Q: What surface of the target does this minibinder cover?

A: The target is a bacterial BFN domain-containing protein. The binder covers an exposed strand edge, the helix beside it and nearby loops. All structures here are computed rather than measured, so every effect on binding is a prediction.

Q: The target sequence is: MVVEAELFEIRINEVEAEQLIILVEKGGDRRLPIVIGLCEANAIQIHVHGVLPPRPLTHDLLSNTIASLGGVIERIVVSDLREGTYYAELIVRQNGEEVAIDARPSDAVALAVRAGCPIFIEEAVLDKSQVEGL

The 67-residue starting binder is: NLYAVFPAIFFYLENGISDPDEVLKEFIKEYGPEEPFLADFSDEDIKLFKSMVDELRENGSLVLYRR

Here is the predicted structure of the unmutated complex.
């Protein structure tokens, strides 16, 4: 009941100081806009633009920490929408077991682009977003 | 790389300095000869910087990344 998605766009809004990421269904045209903060938007954009900071930023440190403790981020899932708030999970494999870690979608995407892992969206979340958040 | 300093540029925009030339002037004044990356700030970087400010002013939004 999941669909694979890609990061399609990062949009900066002047008036409300709230930024958007837009995920797009692979092989389709359904889109999921998610409101995020500036720091999270920067964490995503800096990586996808190929910037190599001289010192690890927070999401670099988090990625390195997971790896140093023996975890591999295999995928992220935008798993729920509750009262206008999107929820995500990092799916990390450690010692042959999957661990699901609660995360904001913004942080999950920031880690996914670093790991090069696929992004998934629960179909129910896409359905809800078309009715509630369009 | 201009994207490396985007949060600082956005800070000026957020605080109501929206003229592209003024934003660049304030950024250079604050980070001028003491910032090594400004020595590498190309004409193309300046152009991109000003176009980002113009896009944000004209549309109320800026597409910072698109696949």

How do they fit together?

A: The binder's C-terminal strand and flanking residues form backbone hydrogen bonds with target F8, I10, I12 and E14, while its first helix lies against the target helix. Each mutant is made from, and compared with, the incumbent, the best design so far.

Q: What happens with F37S and Y65W together?

A: This mutant is predicted to bind better and becomes the incumbent. On the binder strand, W65 keeps the tyrosine's contacts with target L7, F8, E9, I10, V48 and H49, and its larger ring may fill that mostly nonpolar site more fully. In a binder loop, S37 grazes target P54, where F37 has no stable contact. Binder Y12 and L13 also pick up target E14, while binder N1 leaves target V51. Neither mutation can be credited alone.

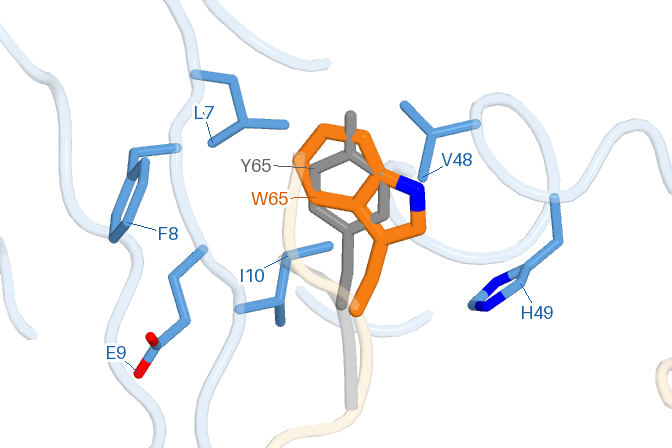
Y65W is shown with the old side chain in gray, the new one in orange, and target L7, F8, E9, I10, V48 and H49 in blue. These views use one predicted model apiece and draw its polar contacts as dashes; the description keeps to bonds found in a majority of the models.

Q: And F6N, in the first helix?

A: It scores above the incumbent and is carried forward. In the incumbent, F6 rests against target Q45 and H49. Asparagine gives up H49 but stays against Q45 and hydrogen-bonds to it, suggesting that a neutral amide suits this polar spot better than a ring.

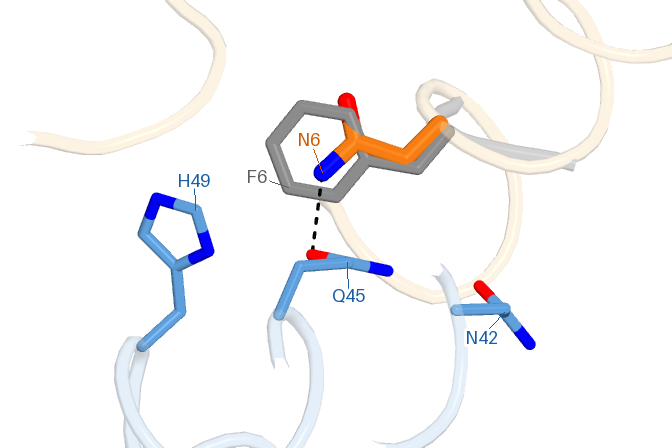
F6N is shown beside target N42, Q45 and H49.

Q: How does L62K fare on the strand?

A: It is predicted to be very damaging. The backbone hydrogen bond to target I12 survives, but leucine's packing against that residue is lost, and binder Y3 leaves target I46. A charged lysine is probably a poor cover for the nonpolar isoleucine.

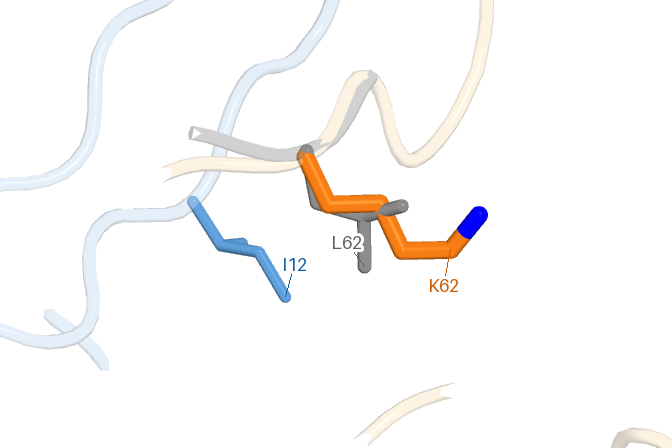
L62K is shown next to target I12.

Q: What about R57K with W65H?

A: The pair scores far below the incumbent. Beforehand, R57 in the third helix only brushes target E14, while W65 spans target L7 through I10, V48 and H49. The mutant cannot be placed reliably, so its contacts are unknown. A smaller, more polar histidine may underfill the tryptophan's site, but the two effects cannot be separated.

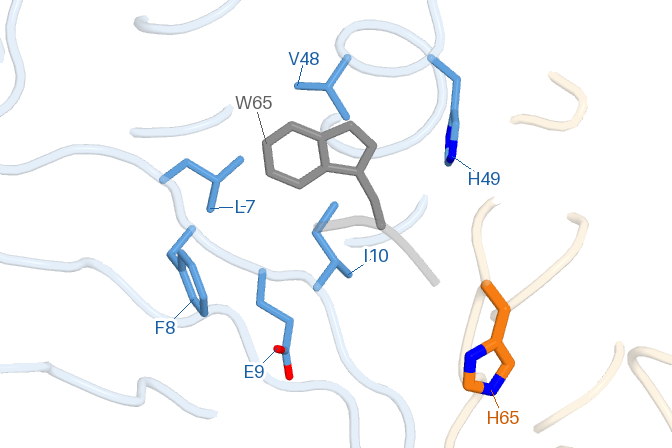
W65H is overlaid on the incumbent's pose among target L7, F8, E9, I10, V48 and H49.

Q: What does the loop mutation E35L do?

A: It is expected to hurt. Leucine settles against target P54, which the glutamate only skims, but binder Y3 loses target I46, P53 and P54. The local nonpolar gain may come at the cost of displacing that tyrosine.

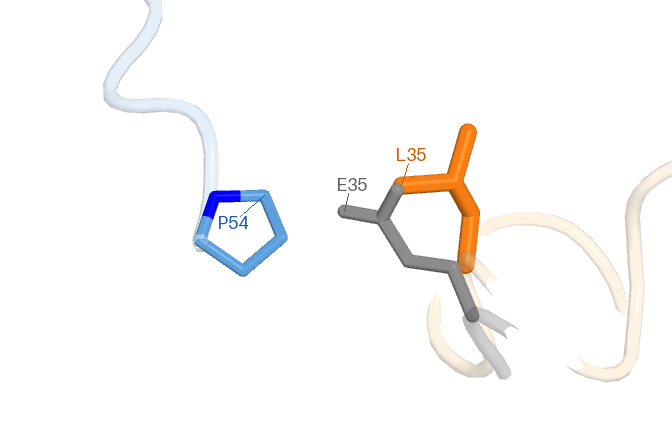
E35L is shown near target P54, with the old binder overlaid on the new pose.

Q: Back in the first helix, what about F10L?

A: This mutant is predicted to bind worse. F10 lies across target L38, A41 and N42. Leucine keeps L38 and N42 and reaches target I12, but misses A41. It is still hydrophobic, so the loss of the broad, flat ring is the likely cost.

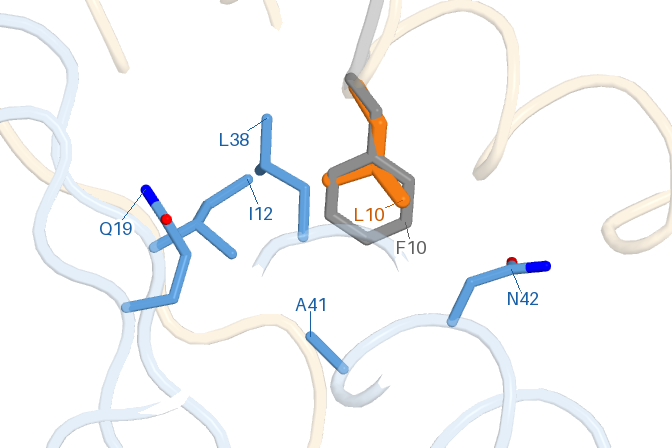
F10L is shown with target I12, Q19, L38, A41 and N42.

Q: How do S61Q and V63N do together?

A: They are predicted to be strongly damaging. On the incumbent's strand, S61 sits against target R11 and N13, and V63 against target E9. No dependable bound arrangement emerges for the mutant. Asparagine favors strands less than valine does, which might weaken the pairing, though the longer glutamine could also contribute.

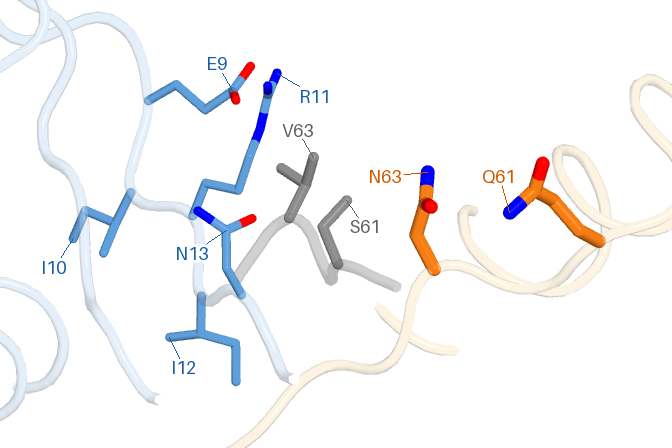
S61Q and V63N are overlaid on the incumbent's pose along target E9 through N13.

Q: And Y3V combined with L56R?

A: That mutant scores far below the incumbent. Y3, in the first helix, covers target I46, V51, P53 and P54, and L56, in the third, meets target I12 and E14. The mutant's placement is too uncertain to give contacts. Valine has less reach than tyrosine, and arginine would bring charge near target I12, so either mutation or both could be responsible.

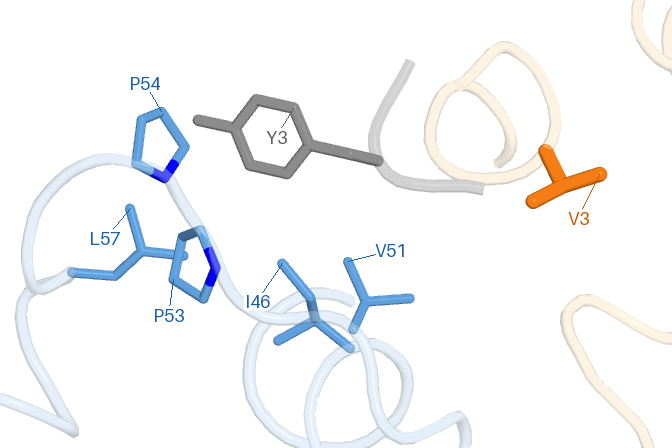
Y3V is overlaid on the incumbent's pose near target I46, V51, P53, P54 and L57.

Q: What comes of N6D?

A: It is predicted to bind much worse. Aspartate still touches target Q45, but its hydrogen bond goes to target H49 instead. Binder L2 loses H49, and binder Y3 loses target I46 and P53. Aspartate is close to asparagine in shape, so its charge and inability to donate a side-chain hydrogen bond are plausible causes.

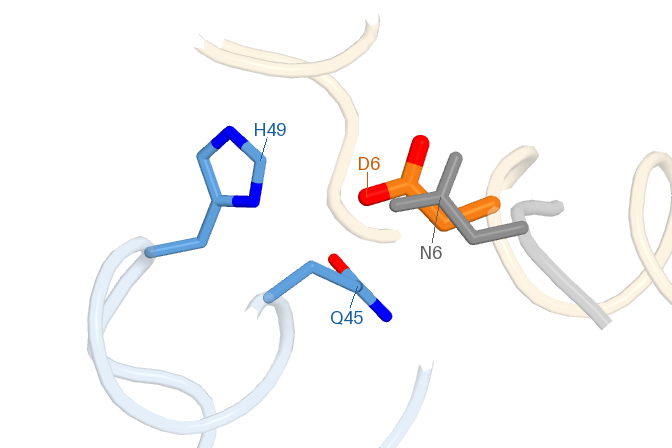
N6D is shown with target Q45 and H49.

Q: What about L64R, on the strand?

A: It is expected to hurt badly. L64 nestles against target I10 and Q45, while its backbone hydrogen-bonds to target I10 and H49. The mutant has no trustworthy modeled position. A long, charged side chain probably fits poorly between the target's strand and helix.

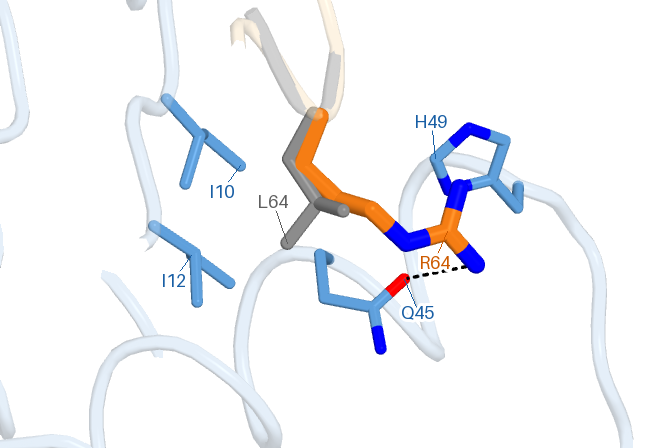
L64R is shown with target I10, I12, Q45 and H49.

Q: And L64H at the same position?

A: It too scores far below the incumbent. Again the complex is uncertain, so nothing shows what replaces leucine's contacts with target I10 and Q45. Histidine is shorter than arginine and mostly neutral, which suggests that the site is sensitive to polarity or shape as well.

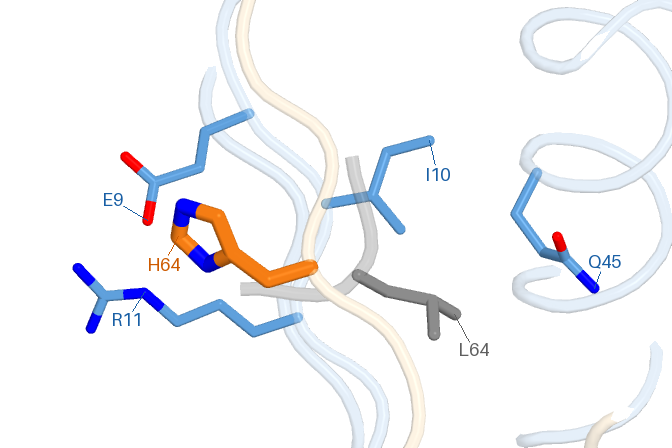
L64H is shown with target E9, I10, R11 and Q45.

Q: How does F10A compare?

A: It is predicted to bind far worse. Of the ring's partners, target L38, A41 and N42, alanine keeps only L38. Binder Y3 also loses target P54, binder Y12 its hydrogen bond to target E14, and binder E14 its contact with target L38. The penalty exceeds leucine's, consistent with a need for nonpolar bulk here.

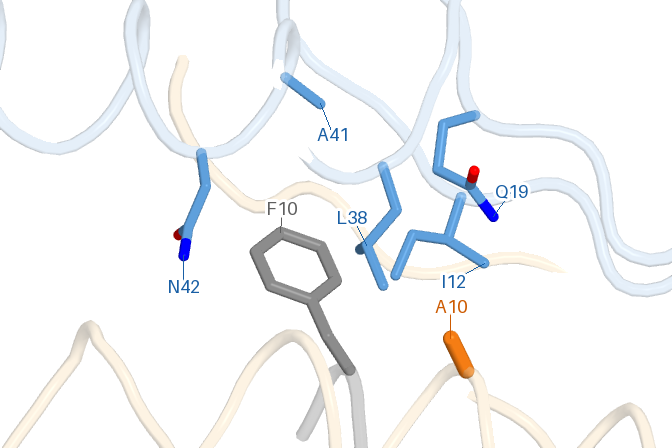
F10A is shown with target I12, Q19, L38, A41 and N42.

Q: What happens with E14L plus L62Q?

A: The combination is predicted to be highly damaging. In the incumbent, binder E14 on the first helix touches target L38, and binder L62 both pairs with and covers target I12. The mutant's contacts cannot be assigned with confidence. A polar residue at 62 echoes L62K, but E14L may share the blame.

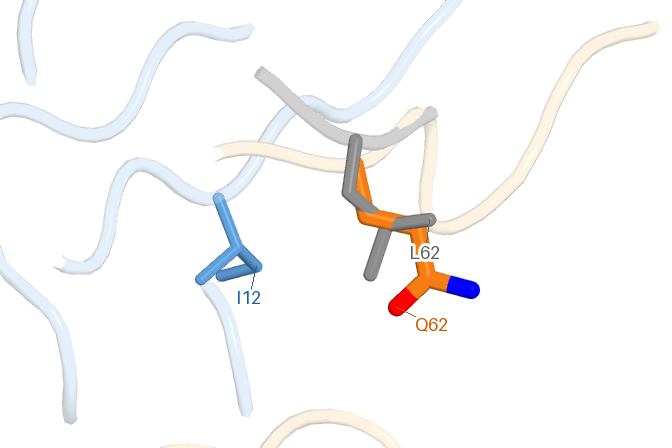
L62Q is overlaid on the incumbent's pose beside target I12.

Q: What does P7Q do in the first helix?

A: It is predicted to be advantageous, and this mutant becomes the incumbent. Proline hardly reaches target N42, whereas glutamine hydrogen-bonds to it. Binder F10, L13 and E35 gain contacts with target Q45, L38 and P54, respectively, although binder Y3 loses target P53 and P54, and binder L64 stops packing against target I10. The amide pairing probably helps, and replacing proline may also steady the helix.

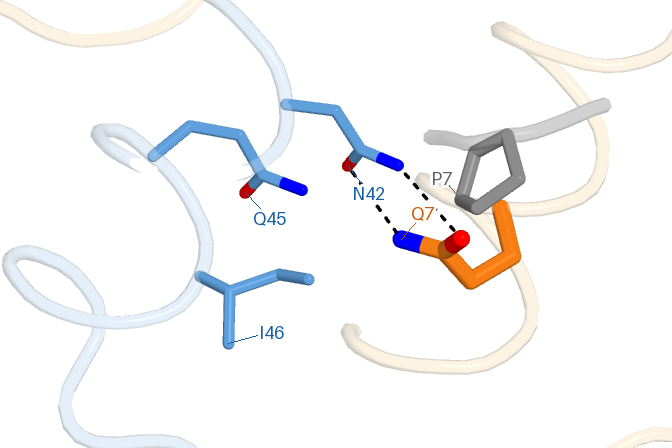
P7Q is shown beside target N42, Q45 and I46.

Q: And E34I, in the second helix?

A: It is predicted to be tolerated, scoring about level with the incumbent, and is not carried forward. Neither side chain makes a lasting contact with the target, which may be why such a large chemical change matters so little.

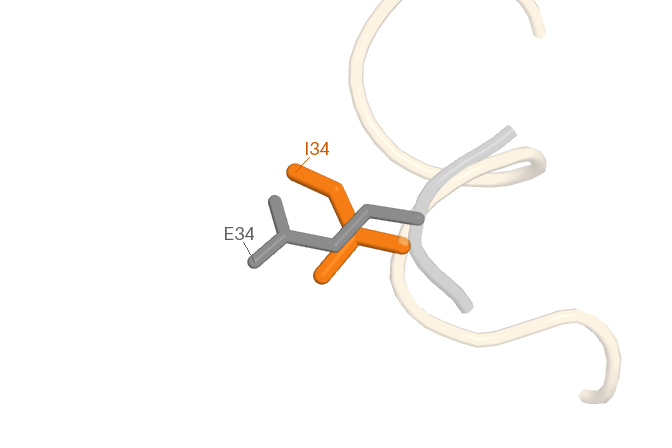
E34I is shown with no target residue near enough to draw.

Q: How does L64G fare?

A: It is predicted to bind much worse. Glycine keeps the backbone hydrogen bonds to target I10 and H49, but loses the packing that leucine now makes with target I12 and Q45. Binder N6 stops packing against Q45 and bonds to target N42, while binder Y3 regains target P53 and P54. Together with L64R and L64H, this suggests that the strand needs a fitted nonpolar side chain here in addition to its backbone bonds.

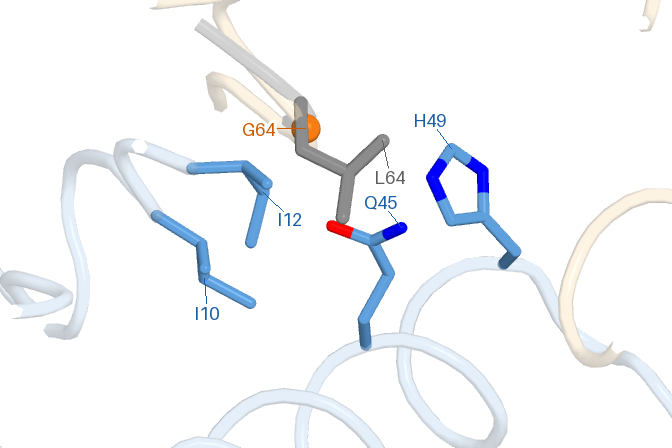
L64G is shown with target I10, I12, Q45 and H49.

Q: Further along the strand, what about R66W?

A: It scores below the incumbent. R66 lies against target F8 and forms a salt bridge with target E9, despite the nearby positive charge of target R11. Tryptophan makes only glancing contact with F8 and E9. Losing the bridge and the packing apparently outweighs any relief from repulsion.

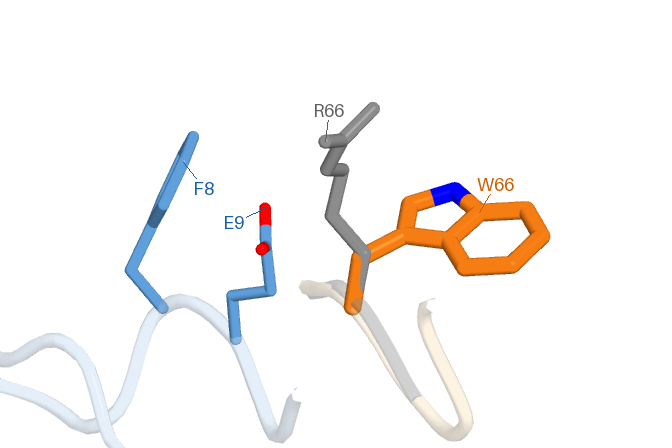
R66W is shown beside target F8 and E9.

Q: And F10M?

A: It is expected to hurt. In this incumbent, F10 reaches target I12, L38, A41, N42 and Q45. Methionine retains only L38 and N42, although binder L64 regains its packing against target I10. Like leucine, it seems to be only a partial substitute for the ring.

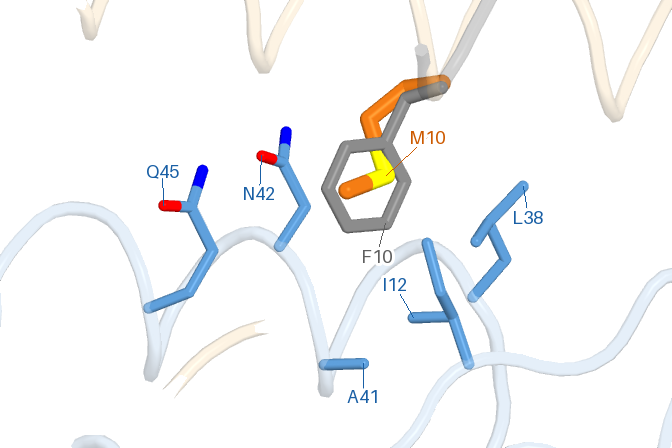
F10M is shown with target I12, L38, A41, N42 and Q45.

Q: Which design comes out best overall?

A: The design carrying F6N, P7Q, F37S and Y65W, which is predicted to bind far better than the start and has a confidently modeled interface. Its sequence is: NLYAVNQAIFFYLENGISDPDEVLKEFIKEYGPEEPSLADFSDEDIKLFKSMVDELRENGSLVLWRR

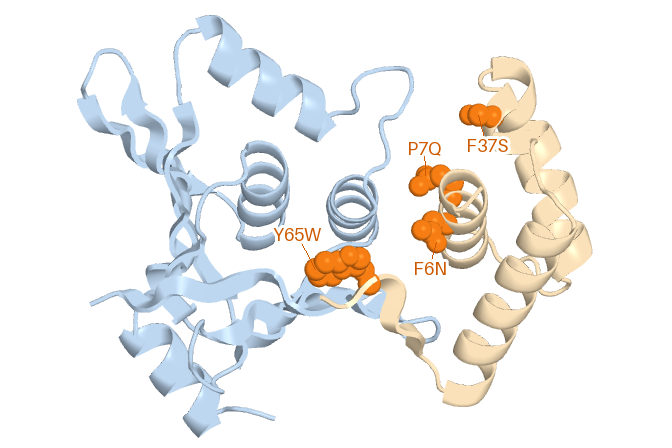
The whole complex is shown with the target in pale blue, the binder in pale orange, and the side chains from F6N, P7Q, F37S and Y65W as orange spheres.

Q: So what does this target want from a binder?

A: The predictions favor a strand that pairs with the target's edge from F8 to E14, with leucines at binder positions 62 and 64 covering the area around target I12. They favor arginine at binder 66 for the salt bridge to target E9. A large aromatic at binder 65, serine at 61 and valine at 63 also appear suitable, as do binder Y3 and L56, though that evidence comes only from paired mutations.

On the binder's first helix, they favor phenylalanine at 10, lying across target L38, A41 and N42, and neutral amides at 6 and 7 to hydrogen-bond with target Q45 and N42. They argue against charged or polar residues at binder 62 and 64, glycine at 64, aspartate at 6, and smaller or more flexible side chains at 10. Extra hydrophobicity at the rim brings no predicted benefit: it makes little difference at binder 34 and is expected to hurt at 35 and 66.